# Changing a minibinder against a Mobiluncus HIRAN domain-containing protein

The target, a HIRAN domain-containing protein from Mobiluncus (possibly one domain of it): MGFKEFAEKAAKTSLDLSIKAGKAGFQAVKDHRARTQGYNIEVETDGFNIAGATFHQSALRKFAKWWGVTRDGSHVSVQVALQPDKGNKADKDAIAVISPKTSELLGYVPRDVTPKIWAIAPKTGRGKTWQIVAPAEMFWWENKQIYLIRIYA

The starting binder, 92 residues long: MKVENLFQFELLSPEEQDDALAIIAIASARAMKEQHPGKSNEEIFKMLQDFVIDDYKNNPSDYKIKSDRAAIKIFSELFELMIFVLELLEKQ

The two are predicted to dock like this:
Amino acid sequence: MGFKEFAEKAAKTSLDLSIKAGKAGFQAVKDHRARTQGYNIEVETDGFNIAGATFHQSALRKFAKWWGVTRDGSHVSVQVALQPDKGNKADKDAIAVISPKTSELLGYVPRDVTPKIWAIAPKTGRGKTWQIVAPAEMFWWENKQIYLIRIYA
Amino acid sequence: MKVENLFQFELLSPEEQDDALAIIAIASARAMKEQHPGKSNEEIFKMLQDFVIDDYKNNPSDYKIKSDRAAIKIFSELFELMIFVLELLEKQ
């Protein structure tokens, strides 16, 4: 039985067993998505690796554990949030890559990519803060002995 | 939403896709946890990820997704919801 058939069977069983409990869980998931939704970005071309991963391995190890990323080199689909790093005195245009769940800093968007992200980020009269939730892959990079994230926005 | 429409992603409106992802995450996480009551949420989540990716690789036409790039986007959202649901179920 493939996952599609498994999930369809499970969904049919869940609806039959408890409509009240199913509705509460469904609403909780919908509320969660509303709280965590940001702007989606679409990058037609290749992705990019986060910068500074070597300096954020404590946070990356926690993130890897949460997403189930092992040290076997497999690429695991994850989600990250991109936002301005407003406290960064060294680079006013820096874009932080953070965990959507904990807001822990995982790394940065590379400097050669930041103009592209700023170009598509929302601009408002308040224009000072935004967050973009982006698809990514996380993996253990055997040669460097670190966790790394590649973002495909 | 009807169960037979859950995986017709390219035909679903954005709201329908949100609903489908929520239903899939809840149903699959509950069922997997019931089948593996001694496993941690991390172990169950890895099993779910492997299950989704393997099924997609072996049966891509079953998923009605335009491209592998689109599938990565959809699956990253699904996996985040699966983690949330596993944590939600633990609090019950």

The site includes a helical stretch of the target bearing F3 and F6, another running through F26, V29, H32 and R33, and a surface around W67 and nearby strands. The binder meets these with three helices and its loops.

All structures and outcomes here are computed predictions, and binding has not been measured. Each variant is compared with the parent sequence, meaning the best design so far.

## D to A at position 18, F to W at position 79

What happens with a smaller residue in helix 1 and a larger ring in helix 3?

Prediction: The pair is expected to hurt greatly. In the parent sequence, D18 forms a salt bridge with target R33, and F79 rests against target W67 and S77. The variant cannot be placed reliably, and the two effects cannot be separated.

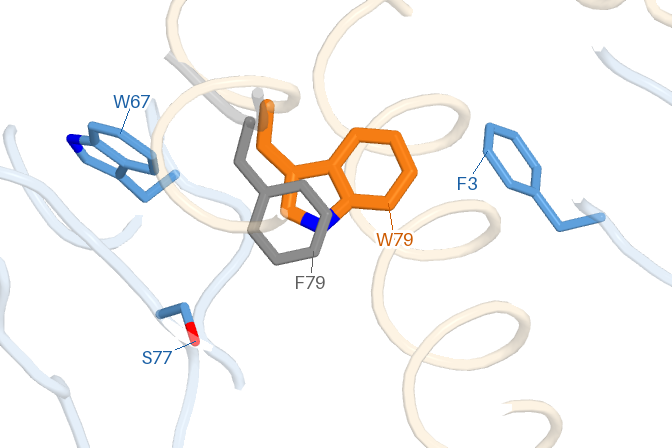
F to W at position 79, overlaid on the parent's pose near target F3, W67 and S77, with the old side chain gray, the new orange and target residues blue. Throughout, dashed lines are the polar contacts of just the one model drawn; a bond that most other predictions lack is treated as absent in the text.

## E to Q at position 80

Can an amide replace this acid in helix 3?

Prediction: This is expected to hurt. Binder E80 hydrogen-bonds to target H32 and lies against W67; with glutamine, the binding arrangement is uncertain. Their similar sizes suggest that charge or hydrogen-bonding pattern matters.

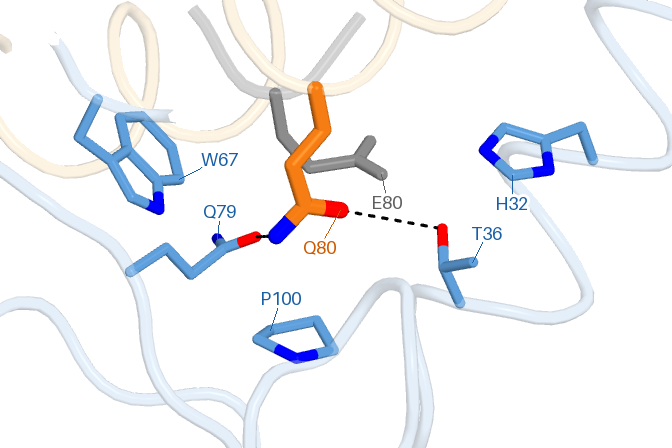
E to Q at position 80, near target H32, W67 and Q79.

## I to V at position 24

Does one carbon fewer matter here in helix 1?

Prediction: Little difference is expected. Both side chains touch target F3, so valine appears to do the same job. The parent sequence keeps I24.

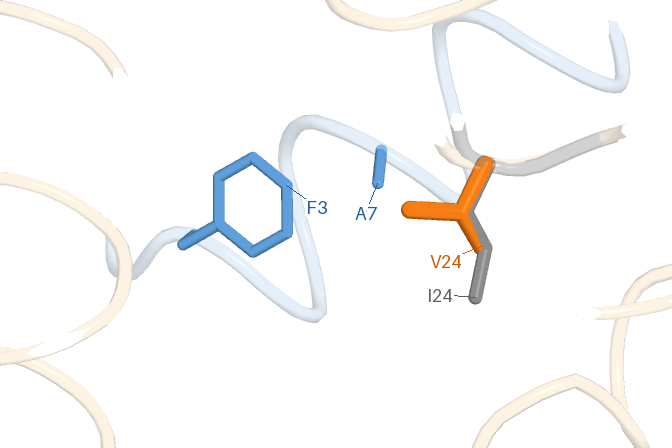
I to V at position 24, beside target F3 and A7.

## E to W at position 80

How does a large aromatic ring fare here?

Prediction: It is expected to hurt badly, and no dependable arrangement emerges. Tryptophan removes the acid that bonds to target H32 and may also crowd target W67.

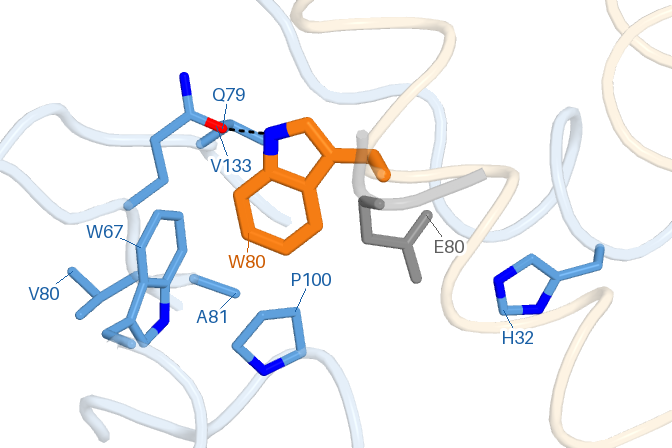
E to W at position 80, near target H32, W67 and Q79.

## D to V at position 18

What if this helix 1 acid becomes hydrophobic?

Prediction: The change is expected to hurt. Valine cannot form the salt bridge to target R33, a plausible cause, although the variant's placement is too uncertain to show its contacts.

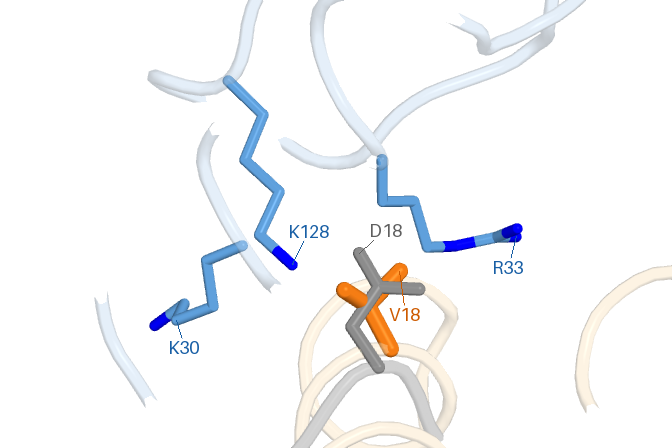
D to V at position 18, near target K30 and R33.

## D to N at position 62

What does neutralizing this loop residue do?

Prediction: It is expected to help greatly. Both residues lie against target K4, while binder Q49 gains a contact with target V76. These contacts do not explain so large an effect. N62 is carried forward.

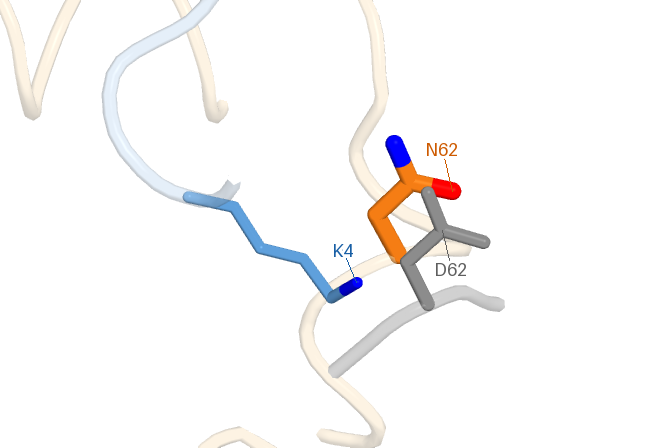
D to N at position 62, beside target K4.

## R to E at position 30, F to L at position 45

How does a charge reversal in helix 1 combine with a smaller residue in helix 2?

Prediction: Together they are expected to help, and both are kept. Binder position 30 has no stable target contact either way, and leucine retains phenylalanine's contact with target W67. Binder K46 trades a hydrogen bond to the target's G68 backbone for contacts with T70, D72 (a salt bridge) and S74. Neither change can be credited alone.

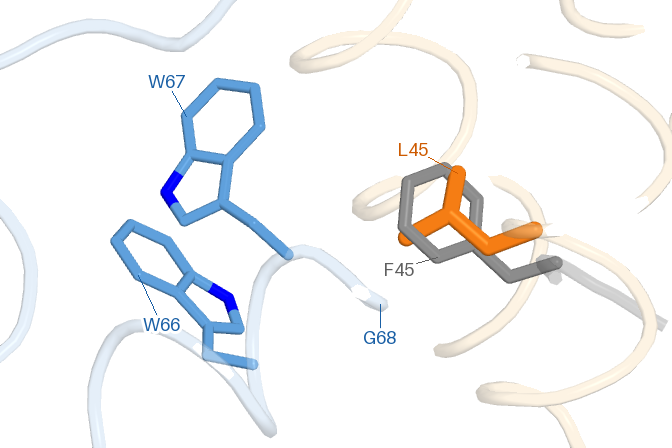
F to L at position 45, near target W66, W67 and G68.

## F to K at position 75

Can a charged side chain replace this helix 3 ring?

Prediction: Lysine is expected to help, and joins the parent sequence. Both residues only graze target S77, so this may be an exposed spot that suits a polar group. Elsewhere, binder V3 and S28 regain contacts with target K12 and F3, respectively, while some other contacts lapse.

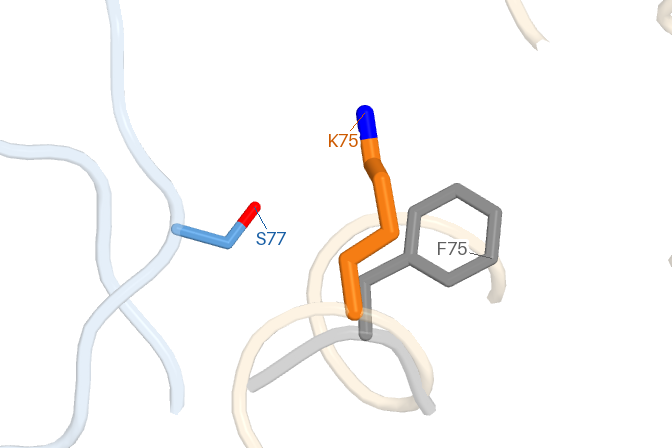
F to K at position 75, beside target S77.

## F to N at position 51

What follows when this helix 2 ring becomes an amide?

Prediction: This is expected to hurt severely. Binder F51 nestles among target M1, G2, F3 and F6, whereas asparagine just brushes M1. Lost hydrophobic packing is the likely cause.

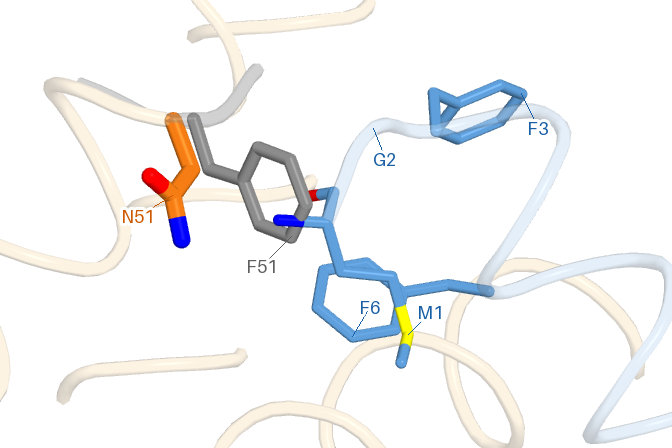
F to N at position 51, near target M1, G2, F3 and F6.

## E to D at position 42, L to A at position 81

What comes of shortening side chains in helices 2 and 3?

Prediction: Doing both is expected to hurt greatly. Binder E42 pairs with target K65, and binder L81 sits against target V29 and R33. Shorter residues may fall short of these partners, but the variant has no reliable placement to check.

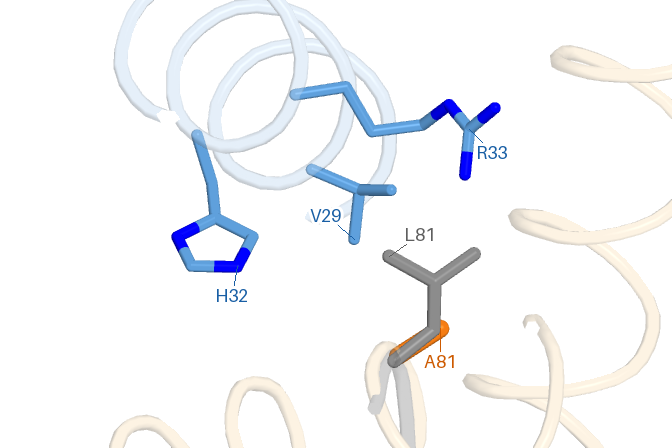
L to A at position 81, overlaid on the parent's pose near target V29, H32 and R33.

## K to L at position 75

How does leucine compare with lysine here?

Prediction: Leucine is expected to hurt badly. The faint contact with target S77 goes, the binder shifts, and salt bridges to target K65 and D72 break. Lysine outperforms both hydrophobic residues tried, suggesting a preference for polarity or charge.

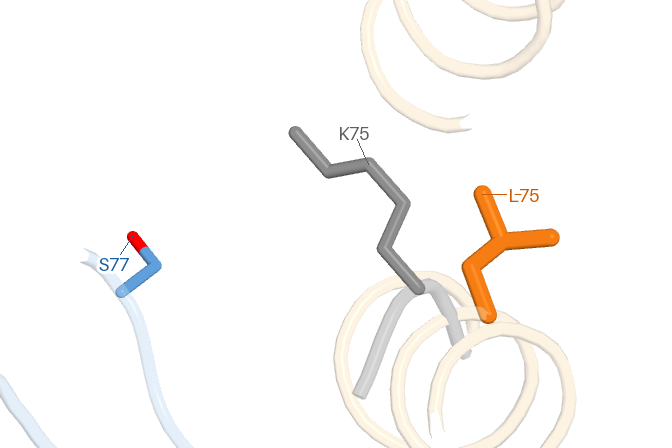
K to L at position 75, near target S77.

## M to L at position 32

Does branching this helix 1 side chain matter?

Prediction: The change is expected to be about neutral. Either hydrophobic residue meets target F6, and the parent sequence keeps M32.

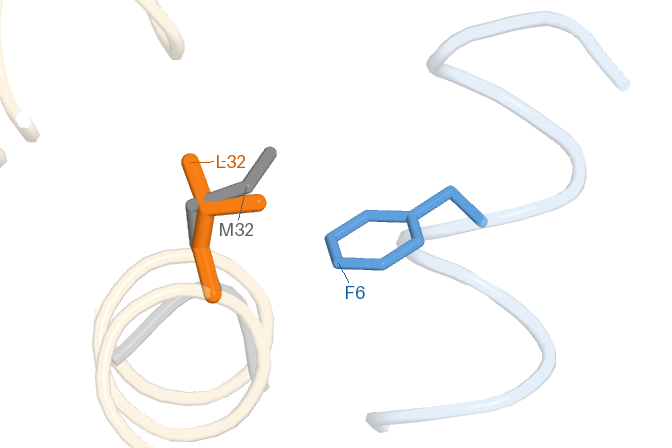
M to L at position 32, beside target F6.

## F to L at position 7, L to F at position 88

What if the opening loop and helix 3 exchange these residues?

Prediction: The exchange is expected to hurt greatly. Binder F7 spans target F3, K4, A7 and E8, but leucine reaches only E8. Binder F88 makes fuller contact with target G25 and A28 than leucine does. The loop's loss may outweigh that gain, though neither change is tested alone.

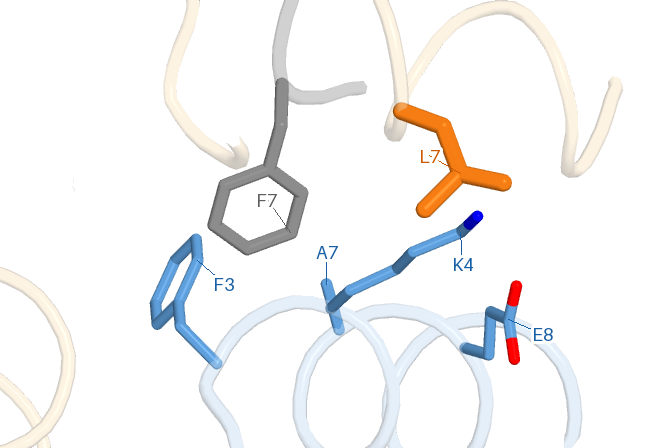
F to L at position 7, near target F3, K4, A7 and E8.

## I to D at position 23

How does an acid fare at this helix 1 position?

Prediction: Aspartate is expected to hurt severely. Binder I23 presses against target F26, while aspartate only skims target S18 and F26. A charged group is probably a poor partner for that nonpolar ring.

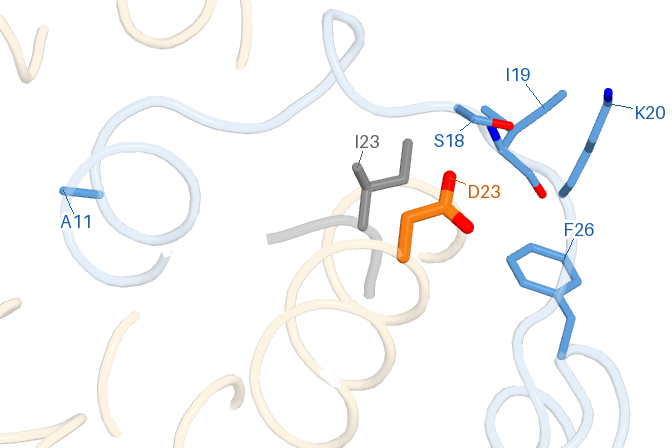
I to D at position 23, near target A11, S18 and F26.

## D to L at position 55, I to K at position 72

What happens when helix 2 loses a charge and helix 3 gains one?

Prediction: The combination is expected to hurt greatly. Binder D55 hydrogen-bonds to the target backbone at F3 and K4; leucine touches F3 but loses those bonds. Binder K72 keeps isoleucine's contacts, adding a salt bridge to target E137 and a hydrogen bond to Y152. Aspartate may cap the start of the target helix, a role that could outweigh these gains, but the effects are not separated.

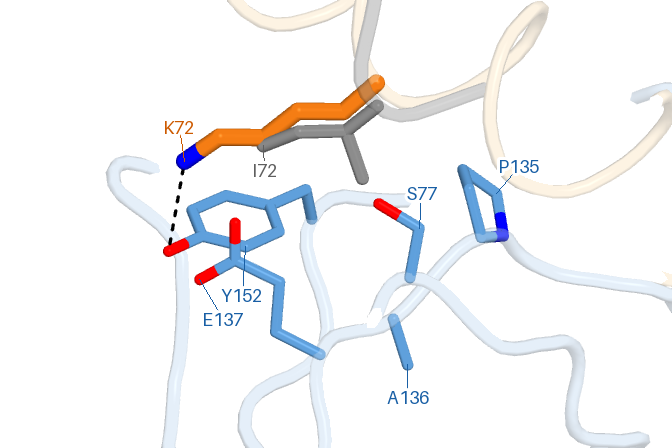
I to K at position 72, near target P135, E137 and Y152.

## Q to W at position 49, L to H at position 81

What do new rings in helices 2 and 3 do?

Prediction: They are expected to hurt badly, leaving the binder's placement unresolved. In the parent sequence, Q49 hydrogen-bonds to the backbone of target W67, and L81 meets target V29 and R33. Disturbing either could be responsible.

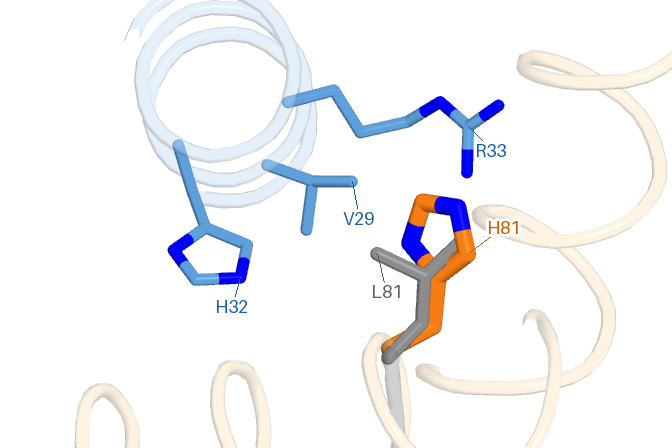
L to H at position 81, overlaid on the parent's pose near target V29, H32 and R33.

## L to F at position 81

Does a larger hydrophobic residue suit this position?

Prediction: Phenylalanine is expected to hurt greatly. It still meets target V29 and R33, and binder V3 loses contact with target A11. Shape may matter, but the contacts do not account for the size of the drop.

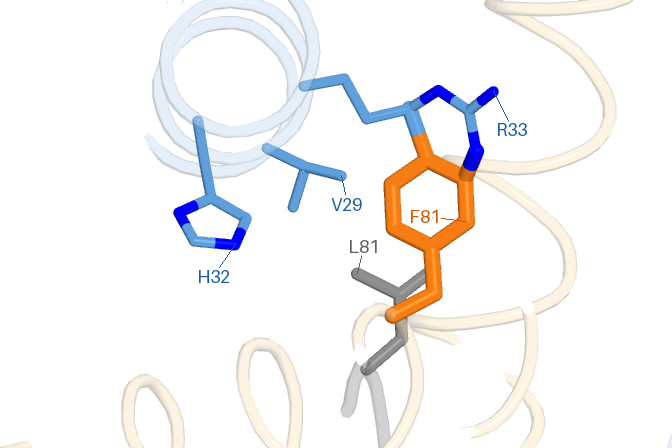
L to F at position 81, near target V29, H32 and R33.

## F to K at position 51

Can lysine's long chain stand in for this ring?

Prediction: It is expected to hurt severely. Lysine retains contact with target M1 but loses G2, F3 and F6. As with asparagine, a polar replacement seems unable to cover this hydrophobic patch.

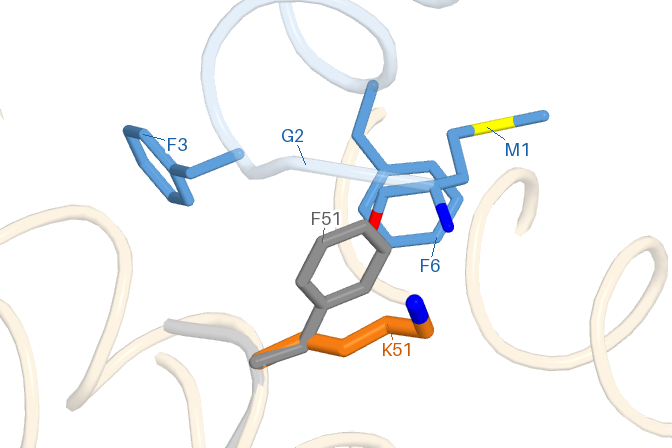
F to K at position 51, near target M1, G2, F3 and F6.

## The resulting design

The best design overall: MKVENLFQFELLSPEEQDDALAIIAIASAEAMKEQHPGKSNEEILKMLQDFVIDDYKNNPSNYKIKSDRAAIKIKSELFELMIFVLELLEKQ

It carries R to E at position 30, F to L at position 45, D to N at position 62 and F to K at position 75. Together these are expected to help greatly relative to the start, and the interface is predicted with confidence.

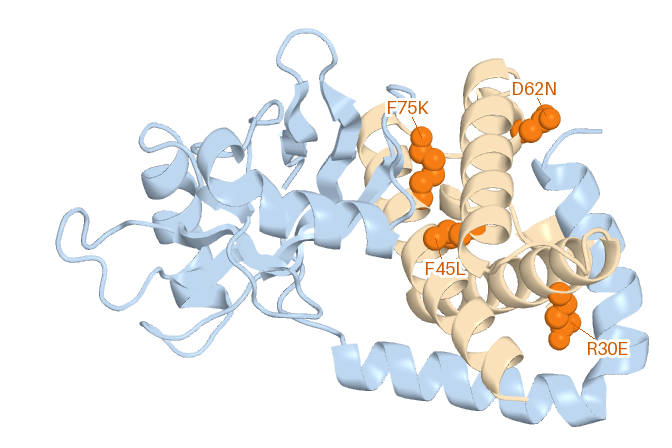
The final complex, with the target pale blue, the binder pale orange and changed side chains as orange spheres.

## What this target wants from a binder

The predictions favor hydrophobic cover for the target's aromatic residues: binder F51, and probably F7, around target F3, and binder I23 against target F26. Conservative hydrophobic changes are tolerated at binder positions 24 and 32. At binder position 81, facing target V29 and R33, leucine fares best, although only phenylalanine is tested alone against it.

They also favor acids at binder positions 18 and 80, facing target R33 and H32, and possibly at 55, facing the target backbone. Where the binder makes lighter contact, they prefer asparagine at 62 and lysine at 75, along with E30 and L45 as a pair.

In the binder, the predictions argue against polar residues at 23 and 51, hydrophobic ones at 75, a bulky ring at 80 or 81, and giving up established contacts in exchange for new ones around positions 72 and 88.